Designing a minibinder for a Perilla E3 ubiquitin transferase

The target is a RING-type E3 ubiquitin transferase from Perilla frutescens var. hirtella.

Target sequence: MDDYYHCDRNTKFDIIGEFDNSDSHEFKIKLNFYFKEDISNWILHQDSTTPQLTQVNPTSNCLAASLIVTVRGFLSRDSLQEAAGKTIGDGLLHNHEIDQLINLAWKEVLKVCKTTGTLPTSGVLRLACMIFITHRHIYGVESDDCHRMVPAAESSFKLLEEYEVVDEESCCSVCLEEMGGGAALRMPCSHVFHGGCIQKWLRRSHYCPLCRYQMPTEE

Starting binder: MYKAIAETLKRLAALHGEAGREIIELLDELDFPEDDEDVDEDDIERLRLIMFAFGNYNPEFFRLLLAFVEEGFEDDARFLRRLRRLARRQRRRR

Co-folded model of the target and the binder:
Amino acid sequence: MDDYYHCDRNTKFDIIGEFDNSDSHEFKIKLNFYFKEDISNWILHQDSTTPQLTQVNPTSNCLAASLIVTVRGFLSRDSLQEAAGKTIGDGLLHNHEIDQLINLAWKEVLKVCKTTGTLPTSGVLRLACMIFITHRHIYGVESDDCHRMVPAAESSFKLLEEYEVVDEESCCSVCLEEMGGGAALRMPCSHVFHGGCIQKWLRRSHYCPLCRYQMPTEE
Amino acid sequence: MYKAIAETLKRLAALHGEAGREIIELLDELDFPEDDEDVDEDDIERLRLIMFAFGNYNPEFFRLLLAFVEEGFEDDARFLRRLRRLARRQRRRR
Repeated sequence: MDDYYHCDRNTKFDIIGEFDNSDSHEFKIKLNFYFKEDISNWILHQDSTTPQLTQVNPTSNCLAASLIVTVRGFLSRDSLQEAAGKTIGDGLLHNHEIDQLINLAWKEVLKVCKTTGTLPTSGVLRLACMIFITHRHIYGVESDDCHRMVPAAESSFKLLEEYEVVDEESCCSVCLEEMGGGAALRMPCSHVFHGGCIQKWLRRSHYCPLCRYQMPTEE
Repeated sequence: MYKAIAETLKRLAALHGEAGREIIELLDELDFPEDDEDVDEDDIERLRLIMFAFGNYNPEFFRLLLAFVEEGFEDDARFLRRLRRLARRQRRRR
């Protein structure tokens, strides 16, 4: 039973520091945690080693929490892990992921110190901690049955309409990149994707990546 | 090597009262193995940050640290040798 379903989790961090020379007489480090969590569904055929994407559930960025610490609180792993865990909350990050975040935060602050030649004694160093969590739900399918993905008919590509992107911050659910970077096409179900992305997708699967609307196939 | 650096830094920090005790507590949380090949890179980076924090309290150490930074943290043995000399010199002043 479990052989037909597998979920994997990938977490990436990007941390950017910016110093604010405020009137604070005591140096503080402020960690701002921003989350983006994506869920995608994939099919792995028995005769393949490469999963194929079938559906994406889009997400949005949000600020989860902020944490302000002293130098002492920042440099103690036990203290920082406890504070970050409380601030982020249960279930968003595993303890080992919090440790990875801490290591990267230390590395970012060390870069600042090496560049400036010192650890500041006043002001606030703000760390924007971008946290990207991707969940892949991978379903096994037998290679010899009707479960195989069927391409859309070549004639069905005429049903795609050119679409002028209004919200440049919206994302293509196929490639997970912003729509403002490429030509867009709209499916008959009204969902919009990069033109290259949706055309490549439909050559493997006749379903809309978001709602599973069915394009015509060859007869 | 990194264990010896951490221990020598604790002896120097002991000369600095409460601020030094805070540095010693941070260094005690590190547990460097005797063999440098077993040392976690993240612990080395944490040690370097602690060195910058301590540099705010000890100008002679700060100059030593800046020289080490300019060398790209490449010669740990020379740094340890210089650090030991500094620790002995400052201990004798007390």

Every structure and every change in binding described here is a prediction, not a measurement.

Trial 1. L49V shortens the binder's Leu49, which sits in helix 3 against the target's Leu75, Trp106, Val109 and Leu110. Set against the incumbent, here the starting design, the variant shows far inferior predicted binding. No reliable pose emerges. Valine probably cannot reach far enough to fill this hydrophobic patch, and its branched base suits a helix less well.

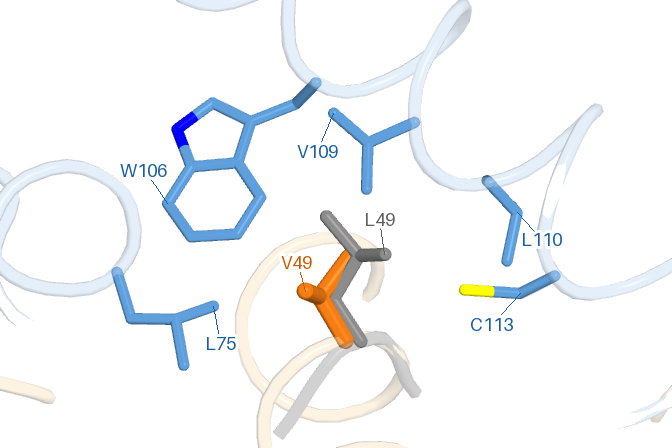
L49V beside the target's Leu75, Trp106, Val109 and Leu110, with the old side chain gray, the new one orange and target residues blue. Here and below, any dashes link polar atoms that lie close in one sampled model; only those that persist from model to model count as bonds in the text.

Trial 2. R46Q replaces a helix 3 arginine that hydrogen-bonds to the backbone of the target's Leu75 and rests on Trp106, close to the like-charged Arg77. If R46Q goes ahead, the incumbent is expected to remain much the better binder. The variant cannot be placed with confidence. Removing the repulsion apparently fails to make up for losing arginine's reach and flat, charged tip.

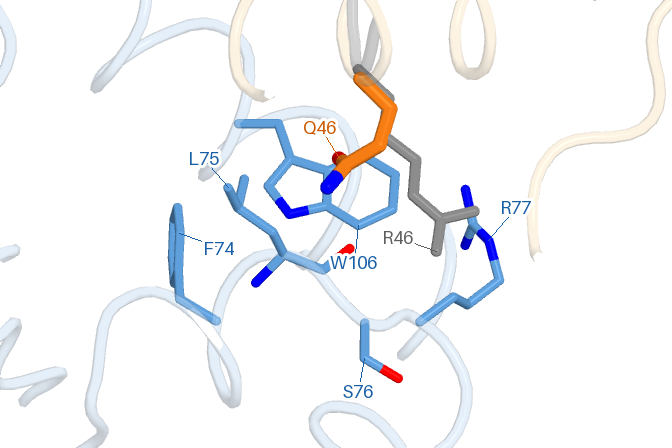
R46Q, laid onto the earlier pose, near the target's Leu75, Arg77 and Trp106.

Trial 3. R46Y offers an aromatic ring in place of the same arginine, next to the target's Trp106 and Leu75. The predicted effect on affinity is strongly detrimental, and the docking is uncertain. A ring could stack on tryptophan, but rigid tyrosine may be unable to make the backbone hydrogen bond as well.

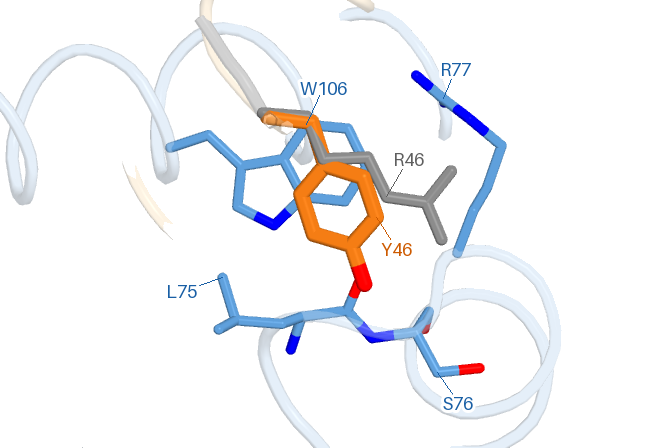
R46Y, laid onto the earlier pose, with the target's Leu75, Ser76, Arg77 and Trp106.

Trial 4. L49K puts a charge where the binder's leucine meets the target's patch around Trp106 and Leu110. With L49K, the binder is predicted to hold far less tightly, and it finds no convincing pose. Burying an amine among greasy side chains is the likely cost.

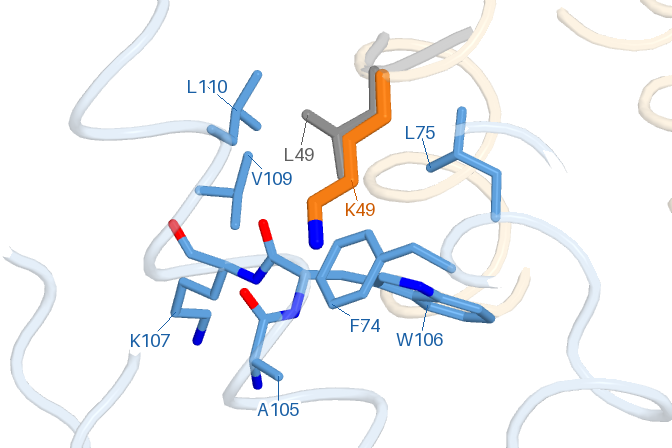
L49K, laid onto the earlier pose, among the target's Leu75, Trp106, Val109 and Leu110.

Trial 5. F52M swaps a ring for a flexible chain further along helix 3, where Phe52 touches the target's Leu110, Cys113, Lys114 and Thr118. The thing to know about F52M is that it strengthens the modelled interaction, so it becomes the incumbent. Met52 keeps Leu110, Cys113 and Thr118, leaves Lys114, and reaches Gly117 and Leu119. In helix 4, the binder's Val69 picks up the target's Lys114, while Leu66 lets go of Gly117. Methionine plausibly fits better where the target's helix turns into a loop.

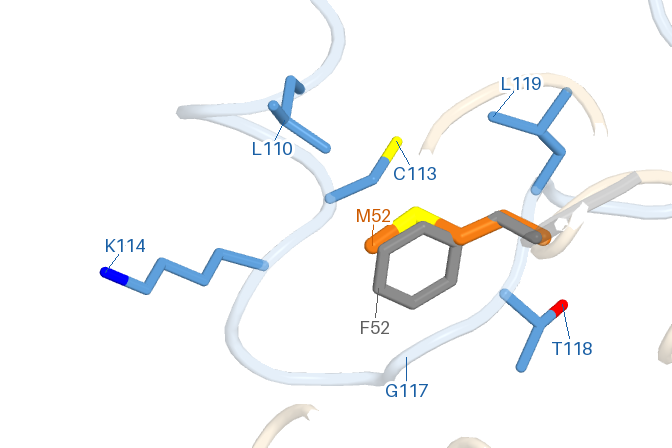
F52M with the target's Leu110, Cys113, Lys114, Gly117, Thr118 and Leu119.

Trial 6. R46Q returns, now alongside Met52, again replacing the arginine that contacts the target's Leu75 backbone and Trp106. Against the new incumbent, its computed binding is far poorer, with no trustworthy pose. The gain at position 52 does not seem to make Arg46 dispensable.

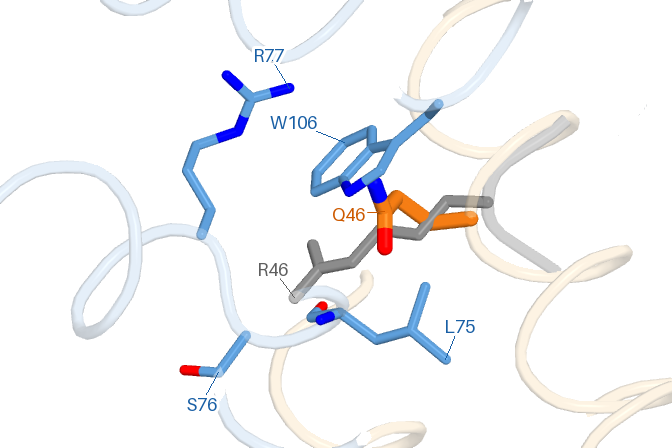
R46Q, laid onto the earlier pose, beside the target's Leu75, Ser76, Arg77 and Trp106.

Trial 7. L26A trims a helix 2 leucine that lies against the target's Leu75 and Ser76. Should L26A go ahead, the incumbent is predicted to outperform it by a wide margin. The complex no longer settles into a clear arrangement, perhaps because alanine is too small to cover the target's Leu75.

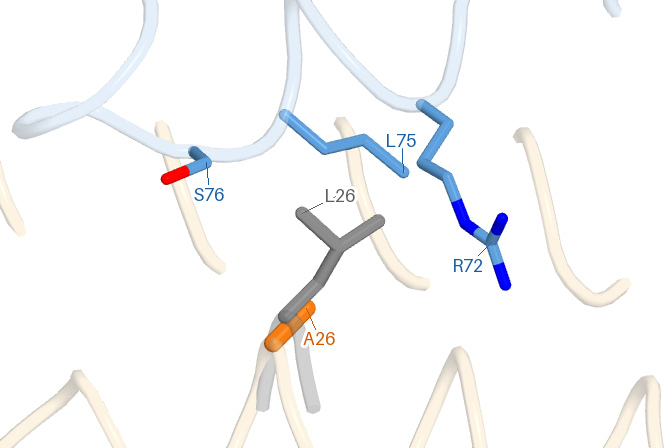
L26A near the target's Arg72, Leu75 and Ser76.

Trial 8. R46F sets a purely hydrophobic ring where the binder's arginine meets the target's Trp106 and the Leu75 backbone. The expected effect on affinity is severely detrimental, and the pose is unresolved. Phenylalanine cannot donate the hydrogen bond. Together with glutamine and tyrosine, it suggests that neither polarity nor a ring can stand in for arginine.

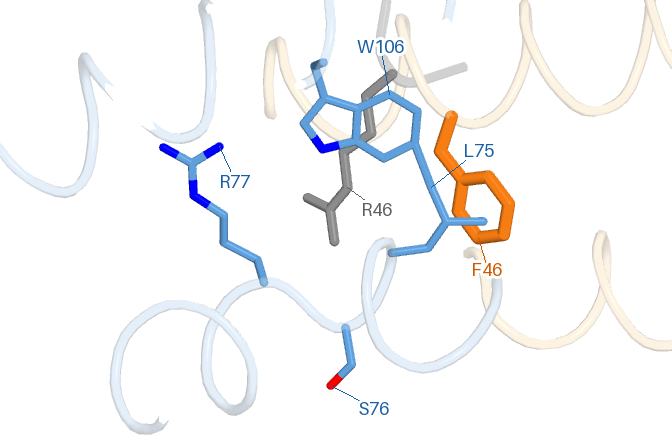
R46F with the target's Leu75, Ser76, Arg77 and Trp106.

Trial 9. L49F enlarges the binder's leucine amid the target's Leu75, Trp106, Val109 and Leu110. With L49F, predicted binding is much looser, and no dependable pose appears. Since smaller, charged and larger replacements all lose, this site seems to select for shape as well as hydrophobicity.

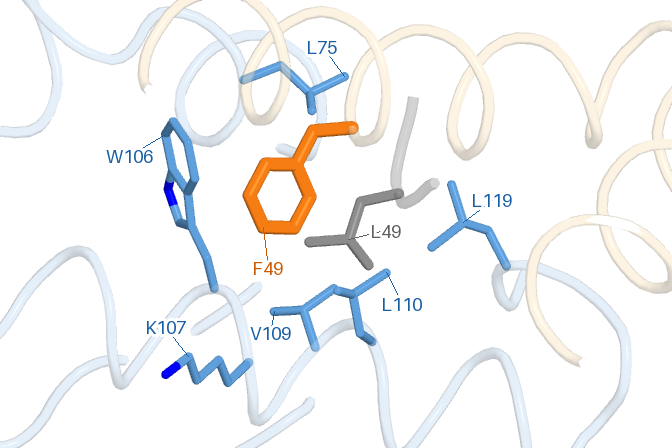
L49F among the target's Leu75, Trp106, Val109, Leu110 and Leu119.

Trial 10. E29Y replaces a helix 2 glutamate that lies against the target's Ser76 and hydrogen-bonds to it and to the Arg77 backbone. The substitution greatly weakens the predicted interaction and leaves the binder's placement in doubt. Tyrosine's bulky ring is probably a poor substitute for a carboxylate beside this polar loop.

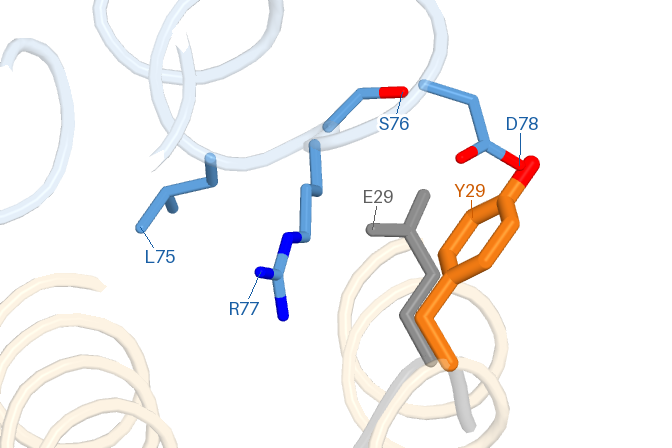
E29Y beside the target's Leu75, Ser76, Arg77 and Asp78.

Trial 11. F62R turns a helix 4 phenylalanine, which touches the target's Thr118, into a charged residue. Compared with the incumbent, the variant has superior predicted binding, and it is carried forward with Met52. Arg62 still leans on Thr118, and the binder's Asn56 gains contact with the target's Thr121. No salt bridge appears, so the contacts explain little; a long polar side chain may simply suit this edge of the interface.

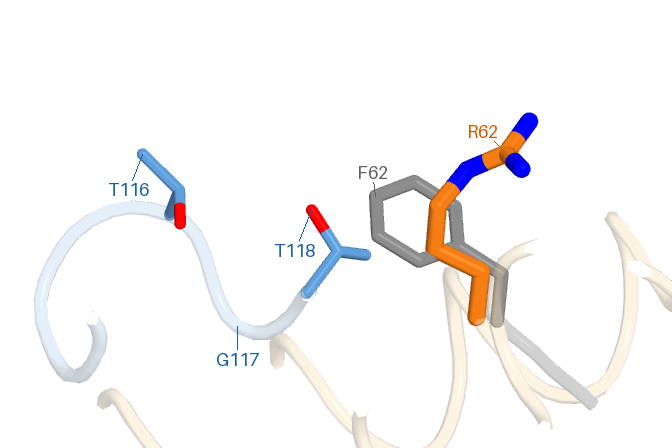
F62R with the target's Thr116, Gly117 and Thr118.

Trial 12. E29P puts proline in helix 2, in place of the glutamate hydrogen-bonded to the target's Ser76. If it goes ahead, the incumbent is expected to stay the better binder. Pro29 has no lasting contact with the target, and the binder's Asn56 loses Thr121. The missing hydrogen bond is a likely cause, though it does not explain why proline costs less than tyrosine.

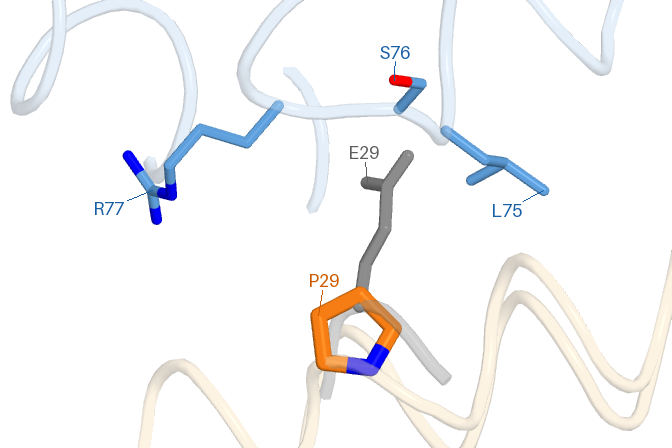
E29P near the target's Leu75, Ser76 and Arg77.

Trial 13. E29L tries a hydrophobic side chain at the same contact with the target's Ser76. The computed effect on affinity is heavily detrimental. Leu29 touches the target's Leu75 and Ser76 but makes no hydrogen bond. The binder's Asp42 gains a salt bridge to Arg77 and contact with Trp106, and its Arg46 now presses on Leu75. However, its Leu26 loses Leu75 and Ser76, and its Glu45 loses Leu110. The new contacts apparently cannot repay those displaced.

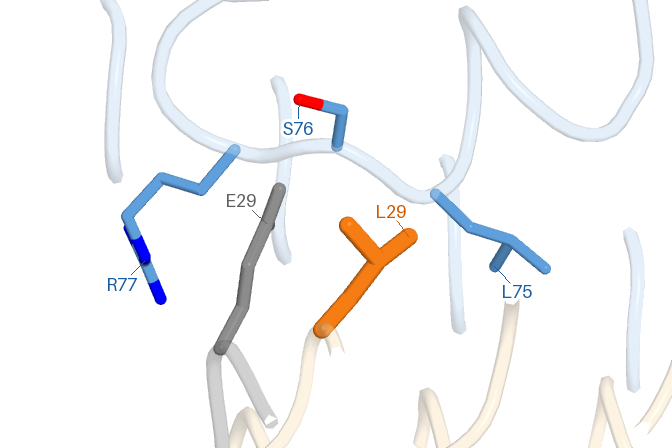
E29L with the target's Leu75, Ser76 and Arg77.

Trial 14. R62K exchanges one long, positive side chain for another where the binder meets the target's Thr118. With R62K, the binder is predicted to hold about as tightly, and the incumbent keeps Arg62. Lysine also rests on Thr118, suggesting that arginine's particular tip is not needed here.

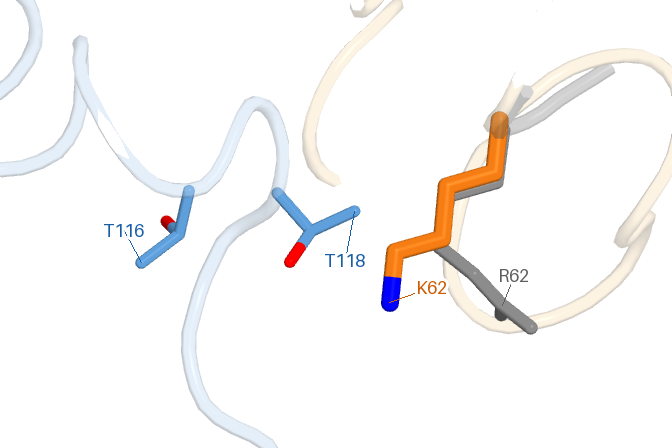
R62K beside the target's Thr116 and Thr118.

Trial 15. E29I brings a branched hydrophobic residue to the binder position that hydrogen-bonds to the target's Ser76. It sharply weakens the modelled interaction, and no credible pose results. Every replacement tried here removes the carboxylate and loses ground, which points to the polar contact as the thing that matters.

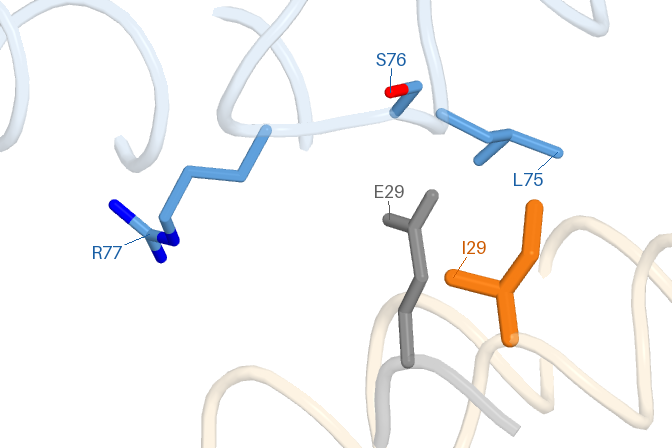
E29I near the target's Leu75, Ser76 and Arg77.

Trial 16. E45Y replaces a helix 3 glutamate that touches the target's Lys107 and Leu110 without forming a salt bridge. Set against the incumbent, its predicted binding is far inferior. Tyr45 lies on the target's Cys113 and Lys114 instead, and the binder's Asn56 loses Thr121. The large, uncharged ring seems to shift the binder away from its previous fit.

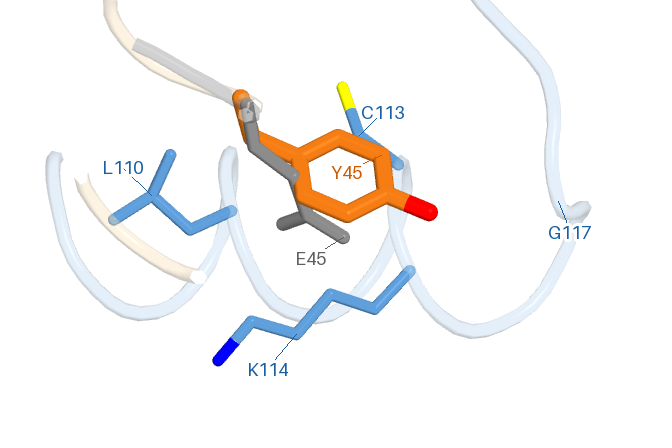
E45Y, with the old binder laid onto the new pose, beside the target's Leu110, Cys113, Lys114 and Gly117.

Trial 17. E45D shortens that glutamate, next to the target's Lys107 and Leu110, while keeping its charge. With E45D in place, the incumbent is predicted to be outperformed, so the substitution stays. Asp45 forms a salt bridge with Lys107 and still touches Leu110. The shorter chain probably holds its carboxylate in a better position for the lysine.

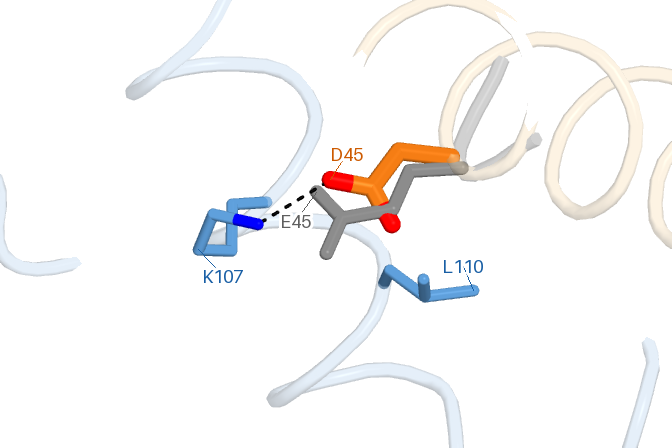
E45D with the target's Lys107 and Leu110.

The best design overall combines F52M, F62R and E45D. It is predicted to bind far better than the starting design, with a confidently modelled interface.

Final binder: MYKAIAETLKRLAALHGEAGREIIELLDELDFPEDDEDVDEDDIDRLRLIMMAFGNYNPEFRRLLLAFVEEGFEDDARFLRRLRRLARRQRRRR

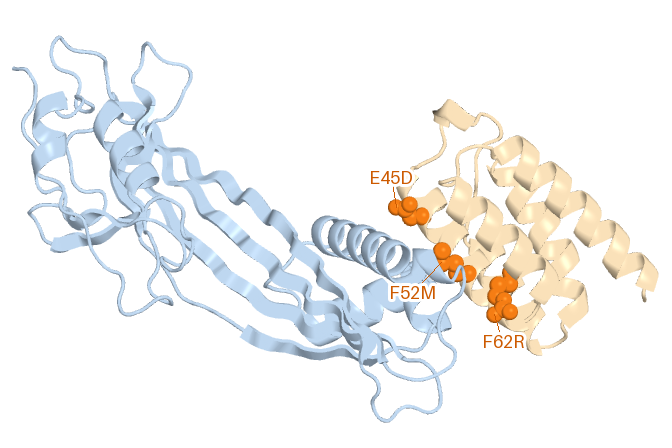
The whole final complex, with the target pale blue, the binder pale orange and the side chains that differ from the start as orange spheres.

For this target, the predictions favor a closely fitted hydrophobic center with well-placed polar groups around it. The binder's helix 3 carries much of the interface: leucine at 49 for the target's Leu75, Trp106, Val109 and Leu110; flexible methionine at 52 for Cys113 and the following loop; arginine at 46 for the Leu75 backbone and Trp106; and aspartate at 45 for Lys107. Helix 2 needs leucine's bulk at 26 and glutamate at 29 for the target's Leu75 and Ser76. In helix 4, position 62 does well with arginine or lysine against Thr118.

The binder's Glu25, Asp42 and Asn56 add polar links to the target's Arg72, Asn103 and the Leu119 backbone, respectively, though their importance is untested. The predictions argue against resizing or charging the binder's Leu49, trimming Leu26, replacing Arg46 even to relieve charge repulsion, and trading the acids at 29 and 45 for hydrophobic or aromatic side chains.